Antibody variants against a DUF3227 domain-containing protein

The target was the DUF3227 domain-containing protein from a Thermoproteota archaeon.

Target sequence: MREDIMQDPVARKFNANFFEDMLANAVVETLEEILGSVATGAIIRMIAELNQSSRESALRDPKALHLGLLGLFGKEGKIIERRILQKLRNNVEAQIDVDGDFLEEIEKIGISYFML

Starting antibody Fv, numbered sequentially along each chain: VH: QVQLVESGGGVVRPGRSLRLSCAASGFTFSDYLMNWVRQAPGKGLEWVAYILNLWNLRYYRDSVKGRFTISRDDSKNTLYLQMNSLRTEDTAVYYCARLTRLETTSGKTGVGIDVWGLGTTVTVSS VL: DIVMTQSPLSLSVTPGEPASISCRSSQSLLRSNGNTYLDWYLQKPGHSPQLLIYLVSSRASGVPDRFSGSGSGTEYTLKISRVEAEDVGVYYCMQMGFKSITFGQGTKLEIK

The predicted pose of the binder on its target:
């Protein structure tokens, strides 16, 4: 080297939209795998109606997803949540408990992405 | 030039409220985790709270939970701290602080508070 | 919460001599990803704090190479190989946890 090239640390942006898109994609993929495309569309509309928001906004809102999935599917909603967490855990380093609290595990993913 | 400017400090009696503001400039404010850190006269640094722009995630030191609320308005590039039920122990200089991810030459990613404001002084006394 | 304990709380150093500051955590700071989020900060008299070291041993931009950090588990050290007059101030270690951030109580460095 060179001369003394000083290695400055590079600050990295945090992109909240990337995580919101990743969540939305995991939800859609999970529902399509379980129910098929037509039923998935109907379910997403129902979650959005329960949340009083657009479909895009509801898919990016973990609380809306939790309340909607449990409201529409009861105990089977937790099976859907588990599969959503399974899809998401491959994208983060944090230990994700796919059988844990959905909202708490989603929050852990978000914070871990910032720190990674 | 990256800059953080705090305002809203003052002298108040115990039990009262104050709202601190921090104006950010020179960077894309919405890309960063923002903090409040305080320093009592003659004492060390004490973290107060941080906020992300993801799902409104906010975290607080235990001694201020329920009394303080951190918030941000990314359209105005401004961080806030609403301080209710103030106590004499809250007397301090309050710094606005930007936390960022920092990469090493080997590709590891750390975190650091790389930008600090000059602080605003809060005095709580009877 | 994780408690960060610094020692000494104060030291007085002849210019040109080394200085060493220790920081102990109440539990291991090693995360599951193999990283340790342990930083060092300097607050010069009358100034806001500034970042010196992140990830235990990585120097921040513009920090002279006379500053070095080391450690693992619960024990961490900041060393200054040759103290200069501009190094006076209070040094803090800091850890970032999942939901909280904790500073050590500070170490005041003076020139004697």

All structures and binding changes described here were computational predictions, not experimental observations.

Design 1. Light F98L replaced a CDR-L3 phenylalanine that lay against target Lys108 and Ile111. Predicted binding improved, making this the working design. Leucine kept both contacts and added target Ser112, perhaps because its branched side chain fitted this helical surface more closely.

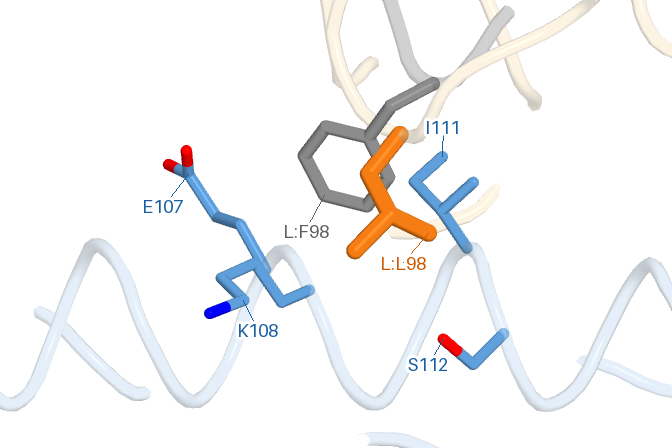
Light F98L, with the old side chain gray, the new one orange, and target Glu107, Lys108, Ile111 and Ser112 blue. Here and below, any dashes link polar atoms that lie close in one sampled model; the discussion ignores those that don't recur across predictions.

Design 2. Heavy L52F/T100I enlarged two residues that touched target Phe114 and Ala11, respectively. Predicted affinity decreased sharply, and neither mutation was kept. The complex could not be modelled reliably. Crowding was plausible, but could not be traced to either position.

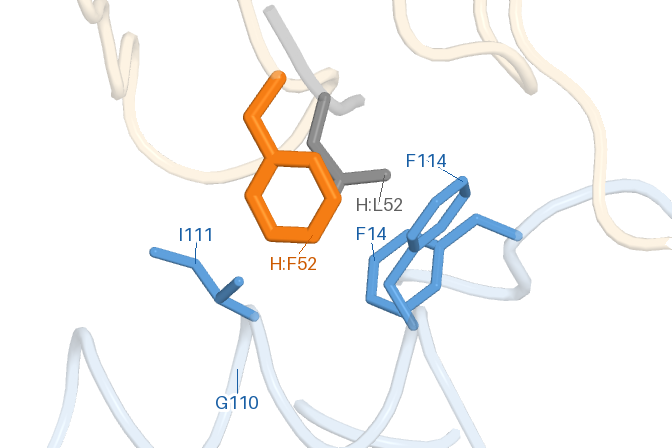
Heavy L52F with target Phe14, Gly110, Ile111 and Phe114.

Design 3. Light L98W/S100Q changed the leucine contacting target Lys108, Ile111 and Ser112, plus a serine with no consistent partner. Predicted binding was essentially unchanged, so the working design stood. Tryptophan retained only target Lys108, and glutamine found no lasting contact. Why the lost packing cost so little was unclear.

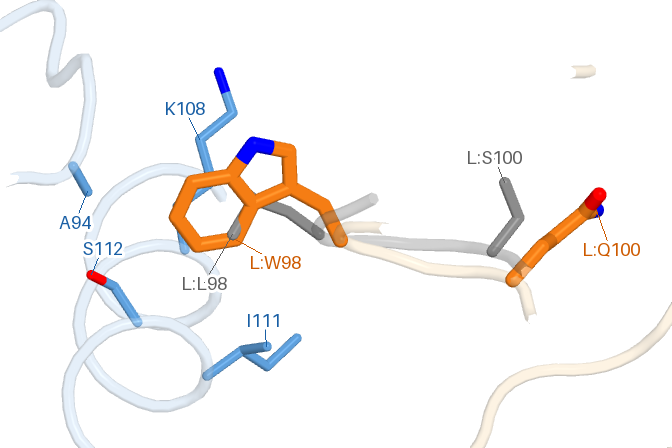
Light L98W/S100Q with target Ala94, Lys108, Ile111 and Ser112.

Design 4. Heavy N53Q/T100S altered an asparagine that grazed target Phe14 and Ala16 and a threonine resting on target Ala11. The pair was predicted to improve binding and was carried forward. Glutamine only brushed target Ala16, and serine Ala11. Nearby, heavy Trp55 traded target Phe19 for Gly110 and Tyr113, so the benefit may have been indirect.

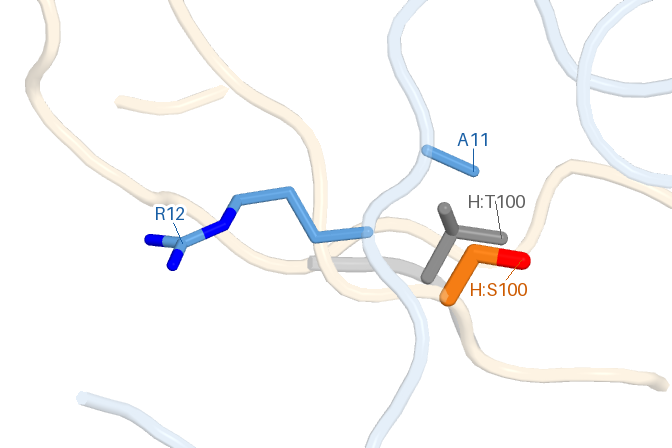
Heavy T100S beside target Ala11 and Arg12.

Design 5. Heavy L52V shortened the CDR-H2 leucine lying against target Phe14 and Phe114. Predicted binding was greatly reduced, and leucine stayed. No dependable bound arrangement emerged, though valine may have lacked the reach to meet both aromatic rings.

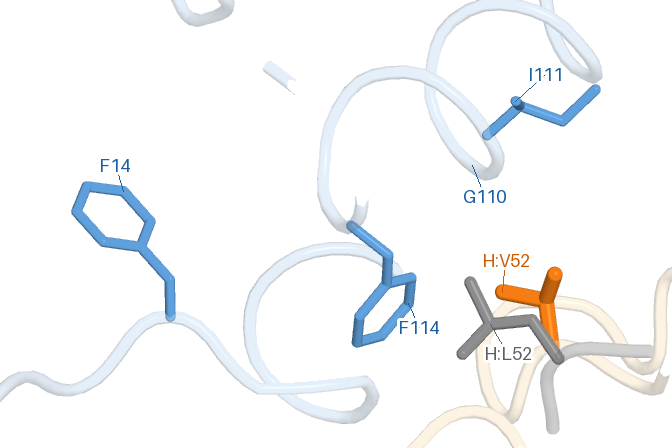
Heavy L52V with target Phe14, Gly110, Ile111 and Phe114.

Design 6. Heavy R101Y/L102V changed adjacent CDR-H3 residues. The arginine had hydrogen-bonded to the target backbone at Arg12, Lys13 and Phe114 and touched Phe14 and Phe114, while the leucine met target Ala11. The pair was predicted to impair binding severely and was dropped. The antibody sat differently, with tyrosine against target Val10, Lys13 and Phe14 and hydrogen-bonded to Asn17, while valine had no stable partner. Losing arginine's backbone bonds probably contributed.

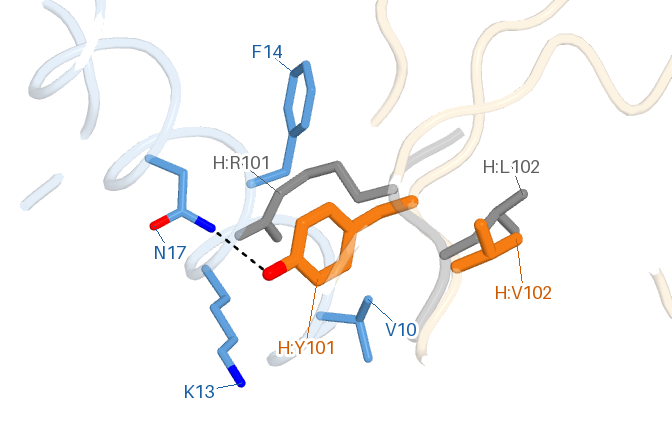
Heavy R101Y/L102V with target Val10, Lys13, Phe14 and Asn17, the old binder superimposed on the new pose.

Design 7. Heavy D31G/E103R removed two negative charges: a CDR-H1 aspartate skimming target Lys13, Phe14 and Phe114, and a CDR-H3 glutamate salt-bridged to target Arg12. Predicted affinity decreased, and both mutations were discarded. Glycine formed a backbone hydrogen bond with target Phe14. Arginine preserved one with target Val10 but placed positive charge beside Arg12, suggesting repulsion as one cause.

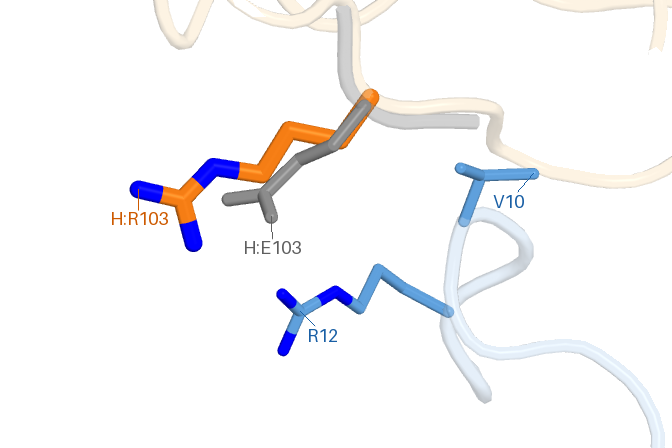
Heavy E103R beside target Val10 and Arg12.

Design 8. Heavy T28D/S100H replaced a CDR-H1 threonine without a regular partner and the CDR-H3 serine that brushed target Ala11. A large decrease in predicted affinity left the working design as it was. Histidine may have been too bulky, but no reliable structure was obtained, and the added negative charge could also have mattered.

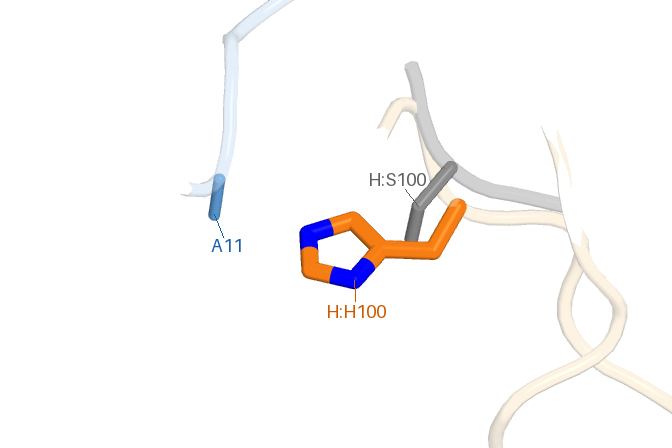
Heavy S100H beside target Ala11.

Design 9. Heavy Y59H/light Y54W exchanged a CDR-H2 tyrosine hydrogen-bonded to target Glu107 and a framework tyrosine with no persistent contact. Predicted binding improved greatly, and this became the working design. Histidine scarcely reached target Glu107, whereas tryptophan settled against target Pro9. Heavy Leu102 gained a backbone hydrogen bond to target Arg12 and heavy Val111 met target Phe114, although heavy Glu103 lost its salt bridge. Aromatic rings pack well against proline, which may have helped, but neither mutation was tested alone.

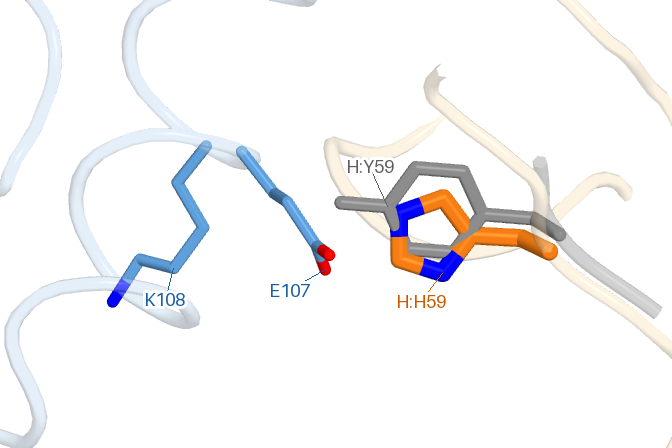
Heavy Y59H beside target Glu107 and Lys108.

Design 10. Heavy L57I moved the branch point of a CDR-H2 side chain touching target Glu107, Gly110 and Ile111. Predicted affinity increased, and the mutation was adopted. Isoleucine had the same partners, so local contacts did not explain the gain. Light Ser32 and Asn33 formed new hydrogen bonds to the backbone of target Val92, possibly reflecting a subtle reseating of the antibody.

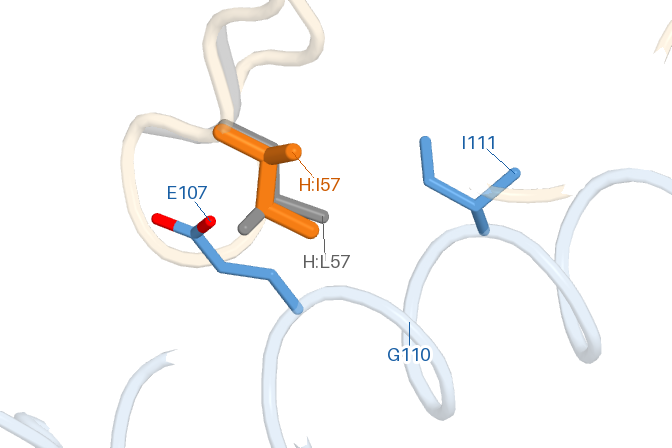
Heavy L57I with target Glu107, Gly110 and Ile111.

Design 11. Heavy L33F put an aromatic ring where a CDR-H1 leucine met target Phe114. It was predicted to impair binding strongly and was not retained. Phenylalanine touched target Ile111 as well as Phe114, but heavy Leu52 lost target Phe114, and heavy Trp55 and Ile57 lost target Gly110. The ring seemingly gained contact by displacing its neighbours.

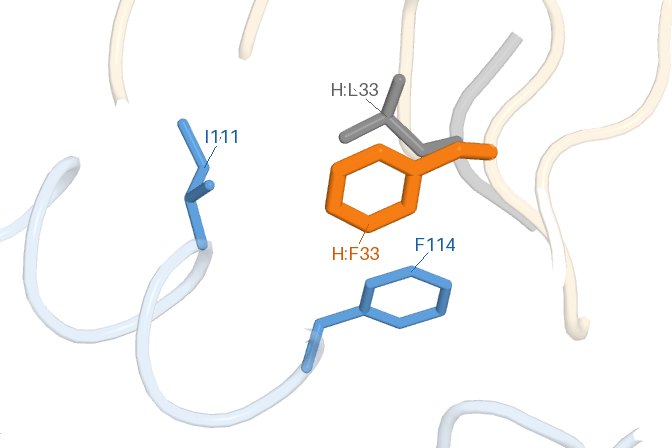
Heavy L33F beside target Ile111 and Phe114.

Design 12. Heavy L102V/T109I changed two CDR-H3 partners of target Arg12, the leucine bonding through its backbone and the threonine packing alongside. Predicted binding was much reduced, so both original residues remained. Valine only skimmed target Pro9, Val10 and Ala11, and isoleucine lay against target Leu116. Heavy Gly110 also lost its backbone bond to target Arg12, suggesting a disturbed loop, even though the heavy Glu103 salt bridge returned.

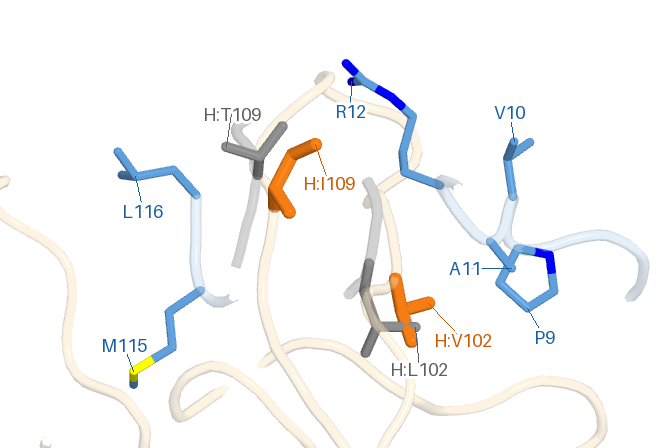
Heavy L102V/T109I with target Pro9, Val10, Ala11, Arg12, Met115 and Leu116.

Design 13. Heavy L52Y replaced the leucine contacting target Phe14 and Phe114 with a larger, partly polar residue. Predicted affinity decreased steeply, and the mutation was set aside. Tyrosine kept both partners and added target Ile111, yet heavy Trp55 and Ile57 parted from target Gly110. Its bulk may have pushed CDR-H2 away from that helix.

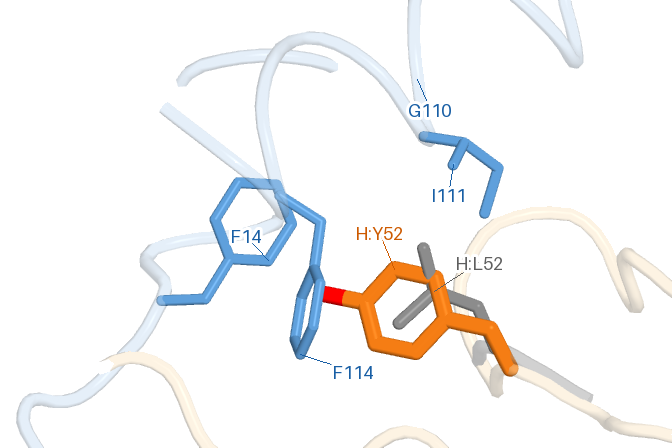
Heavy L52Y with target Phe14, Gly110, Ile111 and Phe114.

Design 14. Heavy W55F shrank a CDR-H2 ring that nestled among target Phe19, Glu20, Leu23, Pro62, Ile106 and Gly110 and hydrogen-bonded to the Arg60 backbone. Predicted binding was about the same, and tryptophan stayed. Phenylalanine lost the hydrogen bond and target Gly110 but kept the other partners, implying that packing mattered more here than the bond.

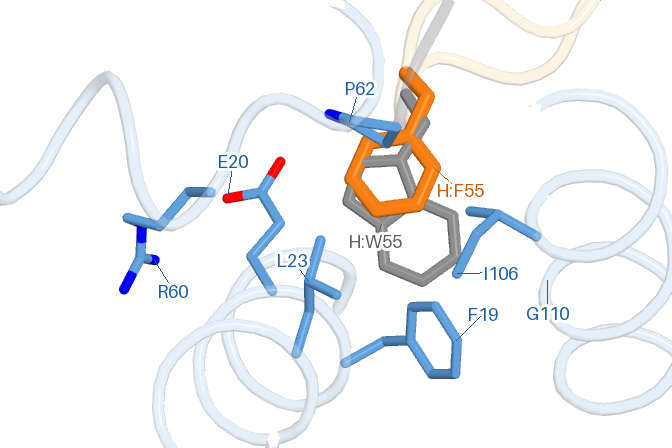
Heavy W55F among target Phe19, Glu20, Leu23, Arg60, Pro62, Ile106 and Gly110.

Design 15. Heavy T109W enlarged the CDR-H3 threonine lying against target Arg12. Predicted binding was reduced, and threonine was kept. Tryptophan touched target Arg12 and Leu116, and the heavy Glu103 salt bridge reappeared. However, heavy Arg101 lost its packing against target Arg12, and heavy Leu102 its backbone bond, so the large ring probably upset the loop's fit.

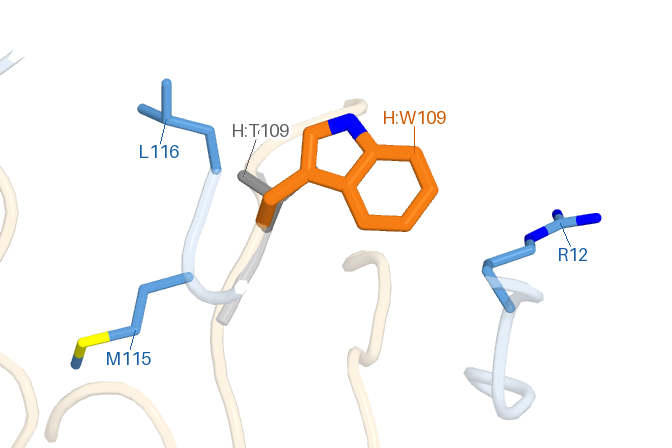
Heavy T109W with target Arg12, Met115 and Leu116.

Design 10 was the best overall, combining heavy N53Q/L57I/Y59H/T100S with light Y54W/F98L. Its predicted binding was greatly improved over the start, and its interface was modelled with confidence.

Final sequence: VH: QVQLVESGGGVVRPGRSLRLSCAASGFTFSDYLMNWVRQAPGKGLEWVAYILQLWNIRHYRDSVKGRFTISRDDSKNTLYLQMNSLRTEDTAVYYCARLSRLETTSGKTGVGIDVWGLGTTVTVSS VL: DIVMTQSPLSLSVTPGEPASISCRSSQSLLRSNGNTYLDWYLQKPGHSPQLLIWLVSSRASGVPDRFSGSGSGTEYTLKISRVEAEDVGVYYCMQMGLKSITFGQGTKLEIK

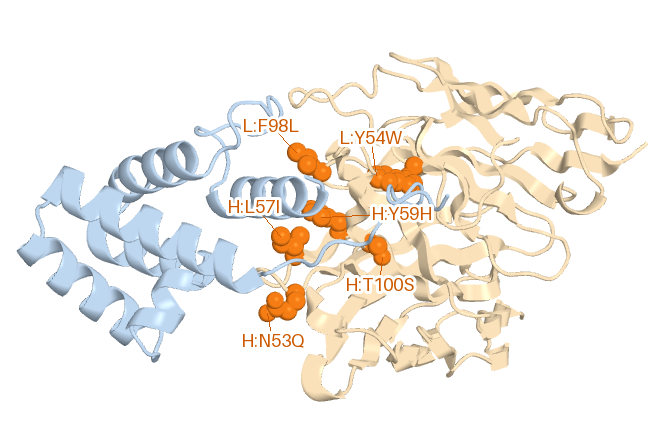
The final complex, with the target pale blue, the binder pale orange and side chains differing from the start as orange spheres.

Overall, the predictions favored closely sized hydrophobic side chains: leucines at heavy 33 and 52 against target Phe114, and isoleucine at heavy 57 and leucine at light 98 along the helix bearing target Ile111. Heavy 55 accepted tryptophan or phenylalanine. Heavy Gln53 with Ser100, and heavy His59 with light Trp54, were supported only as pairs, the latter placing a broad ring on target Pro9.

Around target Arg12, the predictions favored keeping heavy Arg101 and Leu102 with their backbone hydrogen bonds, an acidic heavy 103 and a small heavy 109, although only the last was varied alone. They argued against aromatic rings at heavy 33 or 52, valine at heavy 52, bulk at heavy 109 and, less certainly, larger residues at heavy 100 or positive charge at heavy 103.